Researcher: The target is a pectinesterase inhibitor domain-containing protein from Jatropha curcas.

Target sequence: MSSKFFYFALFLAMISTSHQASEFVTQSCAKTLFKDLCTTALESSSPTDLEGLTKDALNVLSTNGTERVKLSSELQETASDPNVKEVLVECSKAYEGVTKKLKDSAAAFDSKAYGDLTKWVTAAMTGSQKCSEAFKAKPDITSPLAAANTEYNKLCNIVFAFFNILAKS

Starting minibinder: MEEPKEKLKEILEEYEDENVEEILEEIEEIEELDEEELQELANNIIFIIRKNSDYSPGGFKELSDKVDEVLELLDELAQ

The predicted pose of the binder on its target:
């Protein structure tokens, strides 16, 4: 075997290690509706069980929610259409309480506050729905938050799928 | 026979949710949905169930059983 094949194999192993989800993450994500997003979002997670993976998913959801609030604020600053700005303000209001609550979701998971967690994640999706409806009420504009809301809602459903599996085990 | 569709409709008709009627219409057209549309339908059904459920420990198990039933019915219909 030539040294070039050896270095190529090492290079592939390094790429695989840094950019691939573990087999456990991949198998767990296969049980969700959004396998590709789940695997990508959790590729850096190294859990020992589904509880650990679910806690990591809650942290990912929390970070994504904070980024969504930041995006809405940045879009408010740059939007030239006052109708778009108005709806962005409504979206930020719809996000506010739940985004703050989800920052503590991993700690709540450790204390087994599953009822509260489910309510918080459900409220997060309701906030996304309110934002989408506000844009739909103005048919002449396209939502600059549509992709962010869709991704956030998919992450919410990944968390719910893991809760569902944990409830059966 | 449309047994899985009827079971889905029975599940959804238990809820007094404003989005139920639209979802019932989508269920009638389920064979015409592509994979992304089917995943969105499943997401919307499950959201209605979660929004209207009891989150006490006993209620959480019942929620999980109902979500699993919905996913099985949708998988049967997507074949």
């Amino acid at each position: 075997m030539s040294s070039k094949f050896f270095y190529f194999a090492l290079f592939l192993a390094m790429i695989s290690t840094s950019h691939q989800a573990s087999e456990f993450v991949t198998q767990s994500c296969a049980k969700t509706l959004f396998k590709d997003l789940c695997t990508t979002a959790l590729e850096s997670s190294s859990p020992t069980d589904l509880e650990g993976l679910t806690k990591d998913a809650l942290n990912v959801l929390s970070t994504n929610g904070t980024e969504r609030v930041k995006l809405s604020s940045e879009l408010q600053e740059t939007a030239s259409d006052p109708n778009v700005k108005e709806v962005l303000v409504e979206c930020s209001k719809a996000y506010e309480g739940v985004t703050k609550k989800l920052k503590d979701s991993a700690a709540a998971f450790d204390s087994k506050a599953y009822g509260d967690l489910t309510k918080w994640v459900t409220a997060a999706m309701t906030g996304s729905q309110k934002c989408s409806e506000a844009f739909k009420a103005k048919p002449d504009i396209t939502s600059p938050l549509a992709a962010a809301n869709t991704e956030y809602n998919k992450l919410c459903n990944i968390v719910f799928a893991f809760f569902n599996i944990l409830a059966k085990s | 026979m449309e047994e899985p569709k009827e079971k889905l409709k029975e599940i959804l008709e238990e809820y007094e949710d404003e989005n139920v009627e639209e979802i019932l219409e989508e269920i009638e057209e389920i064979e015409e949905l592509d994979e992304e549309e089917l995943q969105e339908l499943a997401n919307n059904i499950i959201f209605i169930i979660r929004k209207n459920s009891d989150y006490s420990p006993g209620g959480f198990k019942e929620l999980s059983d109902k979500v699993d039933e919905v996913l099985e019915l949708l998988d049967e219909l997507a074949q």

Modeller: The structures and binding effects here are all computed predictions, not measurements.

Researcher: Round 1 makes Gln39→Asp + Tyr55→Asn in the binder. Gln39 lies against target Leu33 and Phe34, hydrogen-bonding to Leu33's backbone. Tyr55, in a loop, covers target Gly115, Thr118 and Lys119 and hydrogen-bonds to Thr122. What happens?

Modeller: Predicted binding is essentially unchanged, so the start remains the parent sequence. Asp39 only grazes its partners and Asn55 keeps just Lys119. A new salt bridge from binder Glu40 to target Lys154 may compensate.

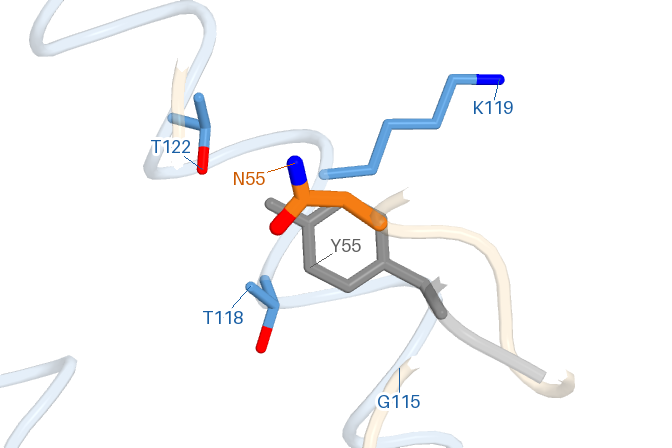
Tyr55→Asn near Gly115, Thr118, Lys119 and Thr122, with the old side chain gray, the new one orange and target residues blue. In every panel, a dashed line is a polar contact in that particular model; some don't hold up in repeat predictions, and the text doesn't count them.

Researcher: What about Gln39→Arg + Leu71→His? Both old residues meet target Leu33, Leu71 only faintly.

Modeller: Predicted affinity rises sharply, and this becomes the parent sequence. Arg39 rests on Phe34, while His71 still just brushes Leu33. Binder Asn19 gains a hydrogen bond to target Gln129, and binder Glu22 and Glu36 form salt bridges to target Lys136 and Lys154. Arginine stacks well on aromatic rings, which may help, but the edits share the credit.

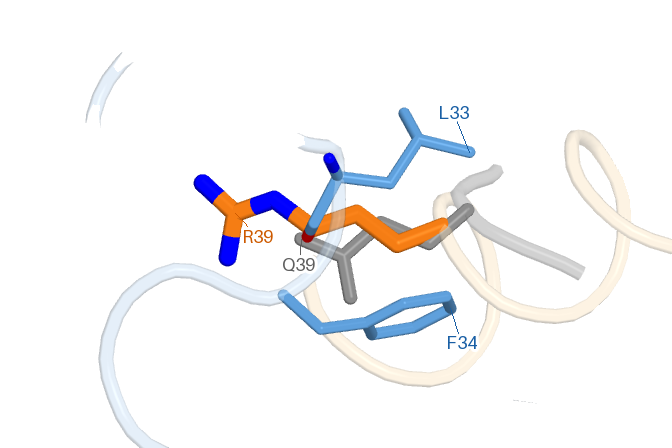
Gln39→Arg beside target Leu33 and Phe34.

Researcher: Round 3 is Glu36→Ala + Ala42→Met + Phe60→Tyr. Glu36 pairs with target Lys154, Ala42 touches Leu33, and Phe60 contacts Gly115, Thr118 and Ala167.

Modeller: It scores below the parent sequence and is dropped. Met42 keeps Leu33, but Tyr60 loses Gly115, Ala36 has no lasting contact, and binder Arg39 leaves Phe34. The missing salt bridge is one plausible cause among several.

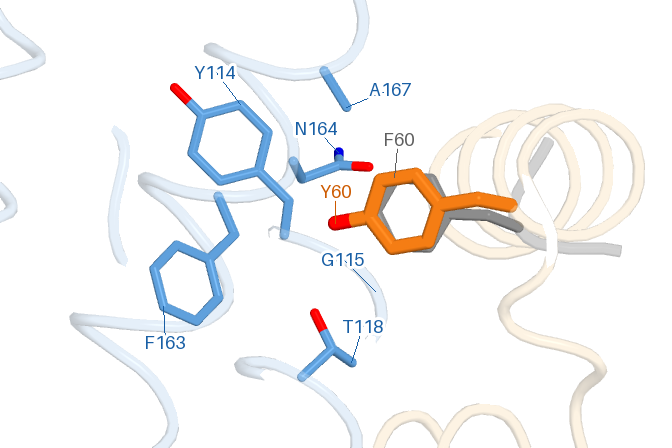
Phe60→Tyr with target Gly115, Thr118 and Ala167.

Researcher: And Glu40→Lys + Ala42→Val? Glu40 also forms a salt bridge with target Lys154, and Ala42 sits against Leu33.

Modeller: Predicted affinity falls steeply, and neither edit is kept. The binder cannot be placed reliably, so its contacts are unknown. Lysine would probably repel Lys154, and branched valine suits a helix less than alanine does.

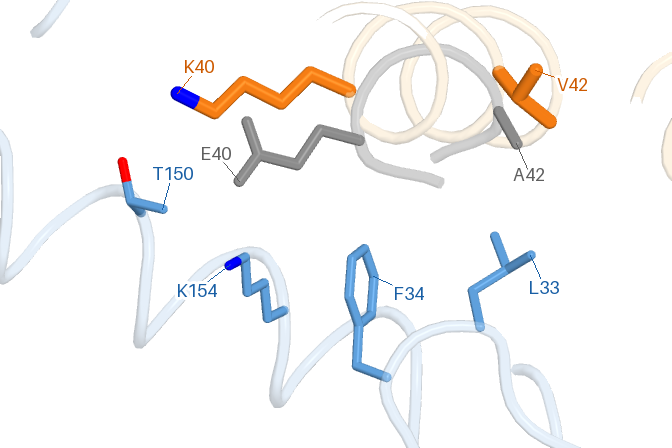
Glu40→Lys + Ala42→Val near target Leu33, Phe34 and Lys154.

Researcher: Round 5 brings Phe47→Leu + Ser64→Asp. Phe47 spans target Thr122, Met125, Thr126 and Gln129, while Ser64 hydrogen-bonds to Lys168.

Modeller: Predicted binding is greatly reduced, so the parent sequence stays. Asp64 makes a salt bridge with Lys168, but Leu47 reaches only Met125. That stretch of target helix may need a broad ring to cover it.

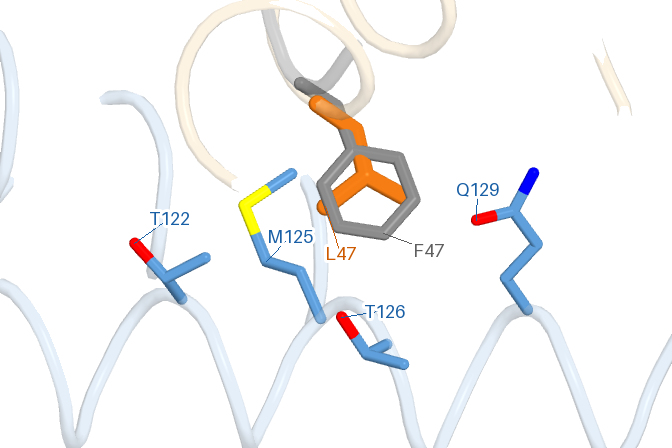
Phe47→Leu facing target Thr122, Met125, Thr126 and Gln129.

Researcher: How does Arg39→Ile do alone, replacing the arginine on target Phe34?

Modeller: It scores far below the parent sequence and is discarded. Ile39 touches both Leu33 and Phe34, yet the bonds from binder Asn19, Glu22 and Glu36 gained in round 2 vanish. Arginine seems to support a wider arrangement that local hydrophobic contact cannot replace.

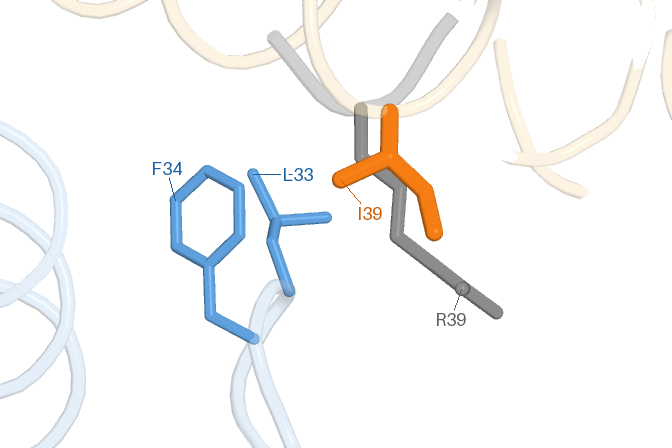
Arg39→Ile beside target Leu33 and Phe34.

Researcher: Round 7 has Arg39→Lys + Glu40→Asp, at the residues contacting target Phe34 and Lys154, respectively.

Modeller: Predicted affinity falls, and both edits are left behind. Lys39 still meets Phe34, but Asp40 loses the salt bridge. Charge alone appears insufficient: aspartate is shorter than glutamate, and lysine lacks arginine's flat end.

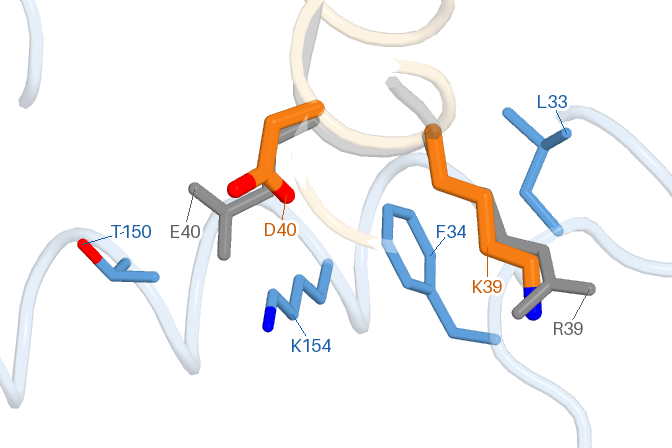
Arg39→Lys + Glu40→Asp near target Phe34 and Lys154.

Researcher: What comes of Glu18→Asn + Phe47→Asn? Glu18 sits near the like-charged target Glu133, and Phe47 covers the patch around Met125.

Modeller: Predicted binding is severely reduced, with no dependable placement of the binder, so the parent sequence stands. Losing the ring probably outweighs any relief from repulsion, consistent with round 5, though neither round isolates position 47.

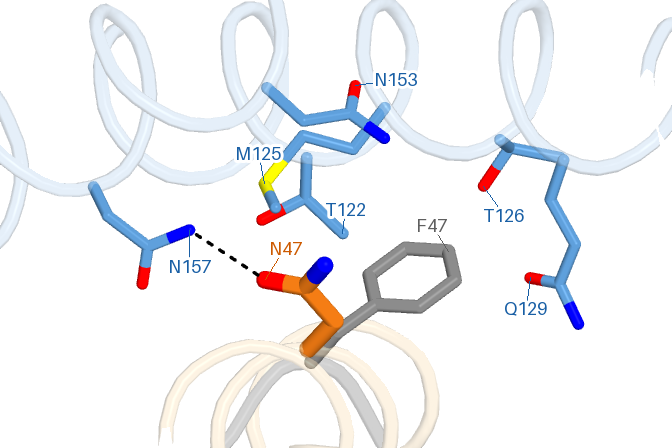
Phe47→Asn with target Thr122, Met125, Thr126 and Gln129.

Researcher: Round 9 is Asn43→Met. Asn43 touches target Phe34 and Asn157 and hydrogen-bonds to the backbone of Asn153.

Modeller: Predicted affinity rises, giving a new parent sequence. Met43 gives up the hydrogen bond but nestles against Phe34, Asn153, Lys154 and Asn157. Its flexible, nonpolar chain probably fills this space better and costs less to bury.

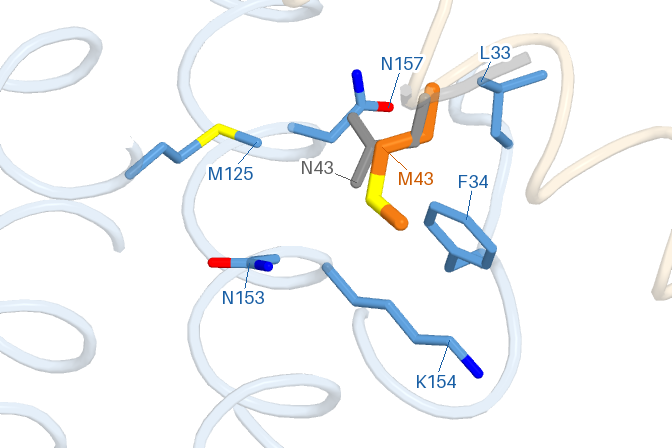
Asn43→Met among target Phe34, Asn153, Lys154 and Asn157.

Researcher: And Asn19→Ala? By now Asn19 only skims target Gln129 and Glu133.

Modeller: Predicted binding is about the same, and the edit is not adopted. Ala19 grazes Gln129, and binder Met43 adds contact with target Met125. This peripheral side chain seems to contribute little.

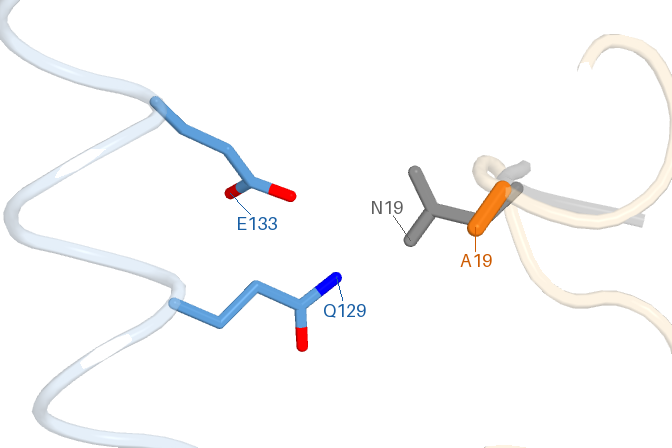
Asn19→Ala near target Gln129 and Glu133.

Researcher: Round 11 combines Arg39→Leu + Ser64→Leu + His71→Gln. Arg39 rests on target Phe34, Ser64 now hydrogen-bonds to Asn164, and His71 brushes Leu33.

Modeller: The combination scores below the parent sequence and is set aside. The binder shifts, with Leu39 on target Phe34, Thr150, Asn153 and Lys154, Leu64 on Asn164 without a hydrogen bond, and Gln71 on Ala161. Binder Glu35 takes over Lys154 from Glu36 and Glu40, perhaps a poor exchange.

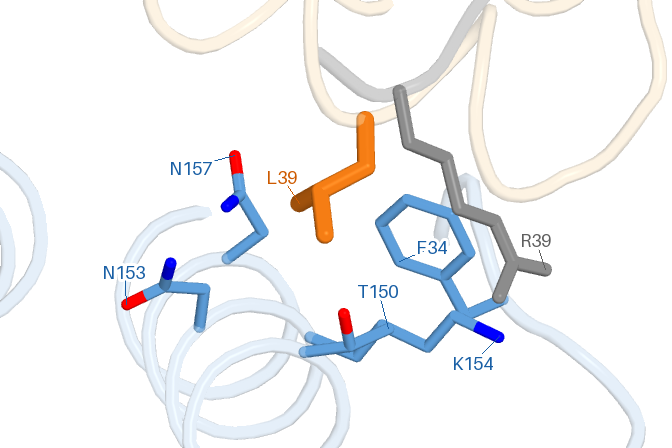
Arg39→Leu near target Phe34, Thr150, Asn153 and Lys154, with the old binder laid onto the new pose.

Researcher: What about Arg50→Met + Ser64→His? Arg50 leans on target Phe160, and Ser64 has that hydrogen bond to Asn164.

Modeller: Predicted binding is improved, and both edits enter the parent sequence. Met50 touches Thr122, Met125 and Phe160. His64 keeps the hydrogen bond while pressing against Asn164 and Lys168. Binder Ile46, Leu63 and Val67 also close around Phe160, suggesting that the pair allows a tighter hydrophobic cluster.

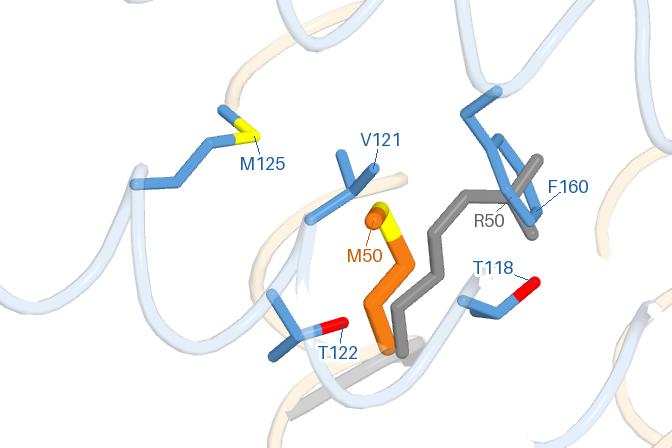
Arg50→Met with target Thr122, Met125 and Phe160.

Researcher: Round 13 is Ala42→Pro + Tyr55→Met. Ala42 meets target Leu33, while Tyr55 covers Gly115, Thr118 and Lys119 and hydrogen-bonds to Thr122.

Modeller: Predicted affinity falls, so neither is retained. Both keep their packing partners, but the Thr122 hydrogen bond goes, as does one between binder Arg39 and Leu33's backbone. Proline may distort the helix around position 42.

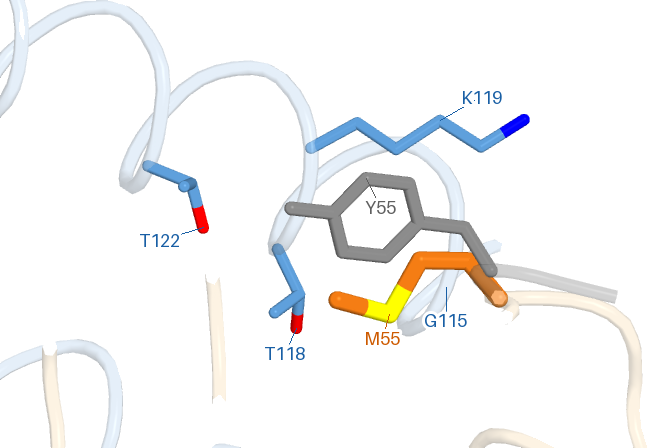
Tyr55→Met beside target Gly115, Thr118, Lys119 and Thr122.

Researcher: And Tyr55→Glu alone, at that same patch?

Modeller: Predicted binding is effectively unchanged, and the parent sequence keeps tyrosine. Glu55 touches only target Lys119, forming a salt bridge that may offset the lost contacts. Together with round 1, this suggests a tolerant position.

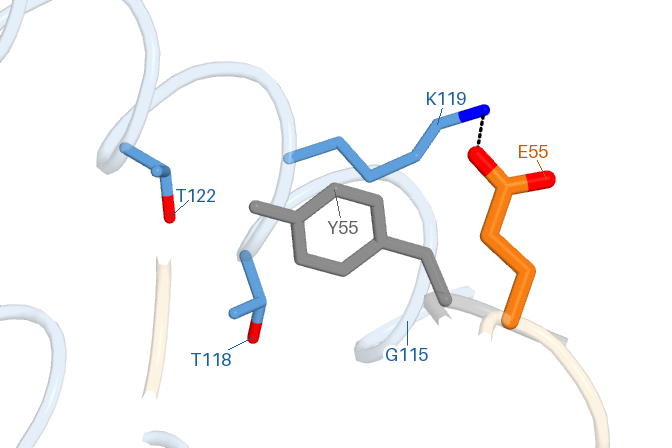
Tyr55→Glu near target Gly115, Thr118, Lys119 and Thr122.

Researcher: Round 15 is Lys51→Phe. Lys51 lies along target Thr122 and hydrogen-bonds to Gln129.

Modeller: It scores below the parent sequence, so lysine stays. Phe51 contacts Thr122 and Met125 but cannot make that hydrogen bond, and binder Phe47 loses Thr126 and Gln129. The second ring may crowd the first.

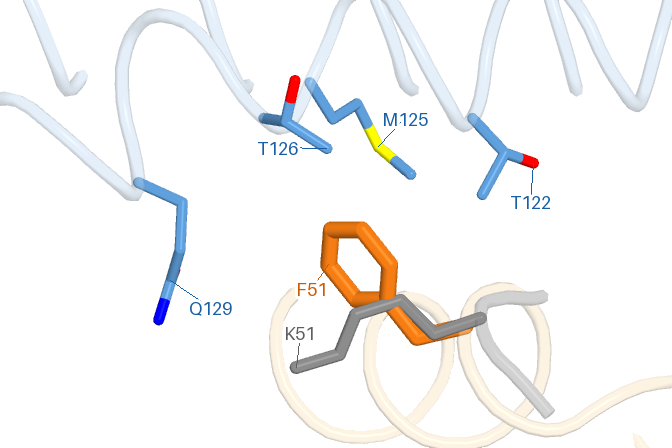
Lys51→Phe facing target Thr122, Met125, Thr126 and Gln129.

Researcher: How about Glu32→Asn + Glu35→Lys + Phe60→Met? Neither glutamate has a steady partner, while Phe60 touches target Tyr114, Gly115, Thr118 and Ala167.

Modeller: Predicted affinity rises, and all three edits carry forward. Asn32 and Lys35 make no lasting target contact, and Met60 keeps only Gly115 and Thr118. Binder Arg39 trades its hydrogen bond to Leu33 for packing, and binder Glu40 reaches Phe34. These contacts do not clearly explain the gain.

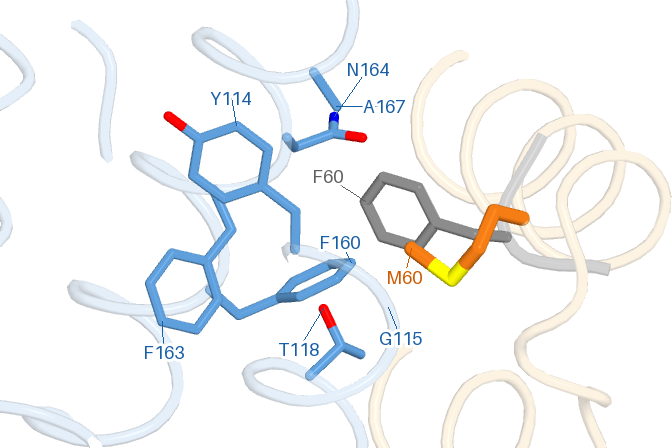
Phe60→Met with target Tyr114, Gly115, Thr118 and Ala167.

Researcher: Which design is best overall?

Modeller: That one, which scores far above the start and has a confidently predicted interface: MEEPKEKLKEILEEYEDENVEEILEEIEEIENLDKEELRELAMNIIFIIMKNSDYSPGGMKELHDKVDEVHELLDELAQ

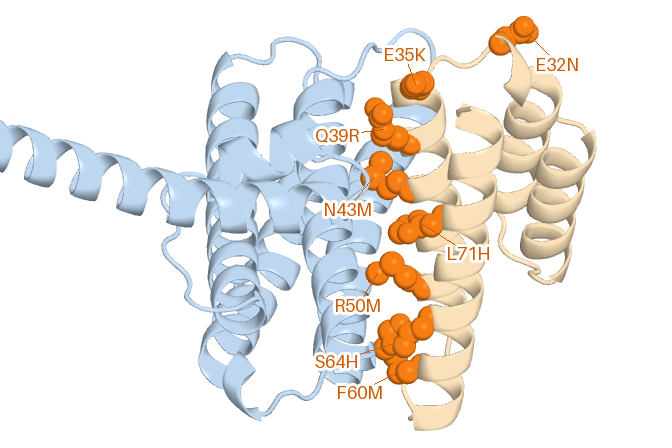
The final complex, target pale blue and binder pale orange, with side chains that differ from the start as orange spheres.

Researcher: So what does this target want from a binder?

Modeller: The predictions favor a nonpolar center: binder Met43 between target Phe34 and Asn157, Phe47's ring over Met125, and Ile46, Met50, Leu63 and Val67 around Phe160. Around it, they favor binder Arg39 on target Phe34, Glu36 and Glu40 paired with Lys154, Lys51 bonded to Gln129, and His64 bonded to Asn164. Binder positions 19 and 55 look more forgiving.

The single edits argue against isoleucine at 39 and phenylalanine at 51. With less certainty, since these edits came in combinations, the predictions also disfavor lysine or leucine at 39, shortening or reversing the acid at 40, shrinking Phe47, and replacing Ala42 with methionine, valine or proline.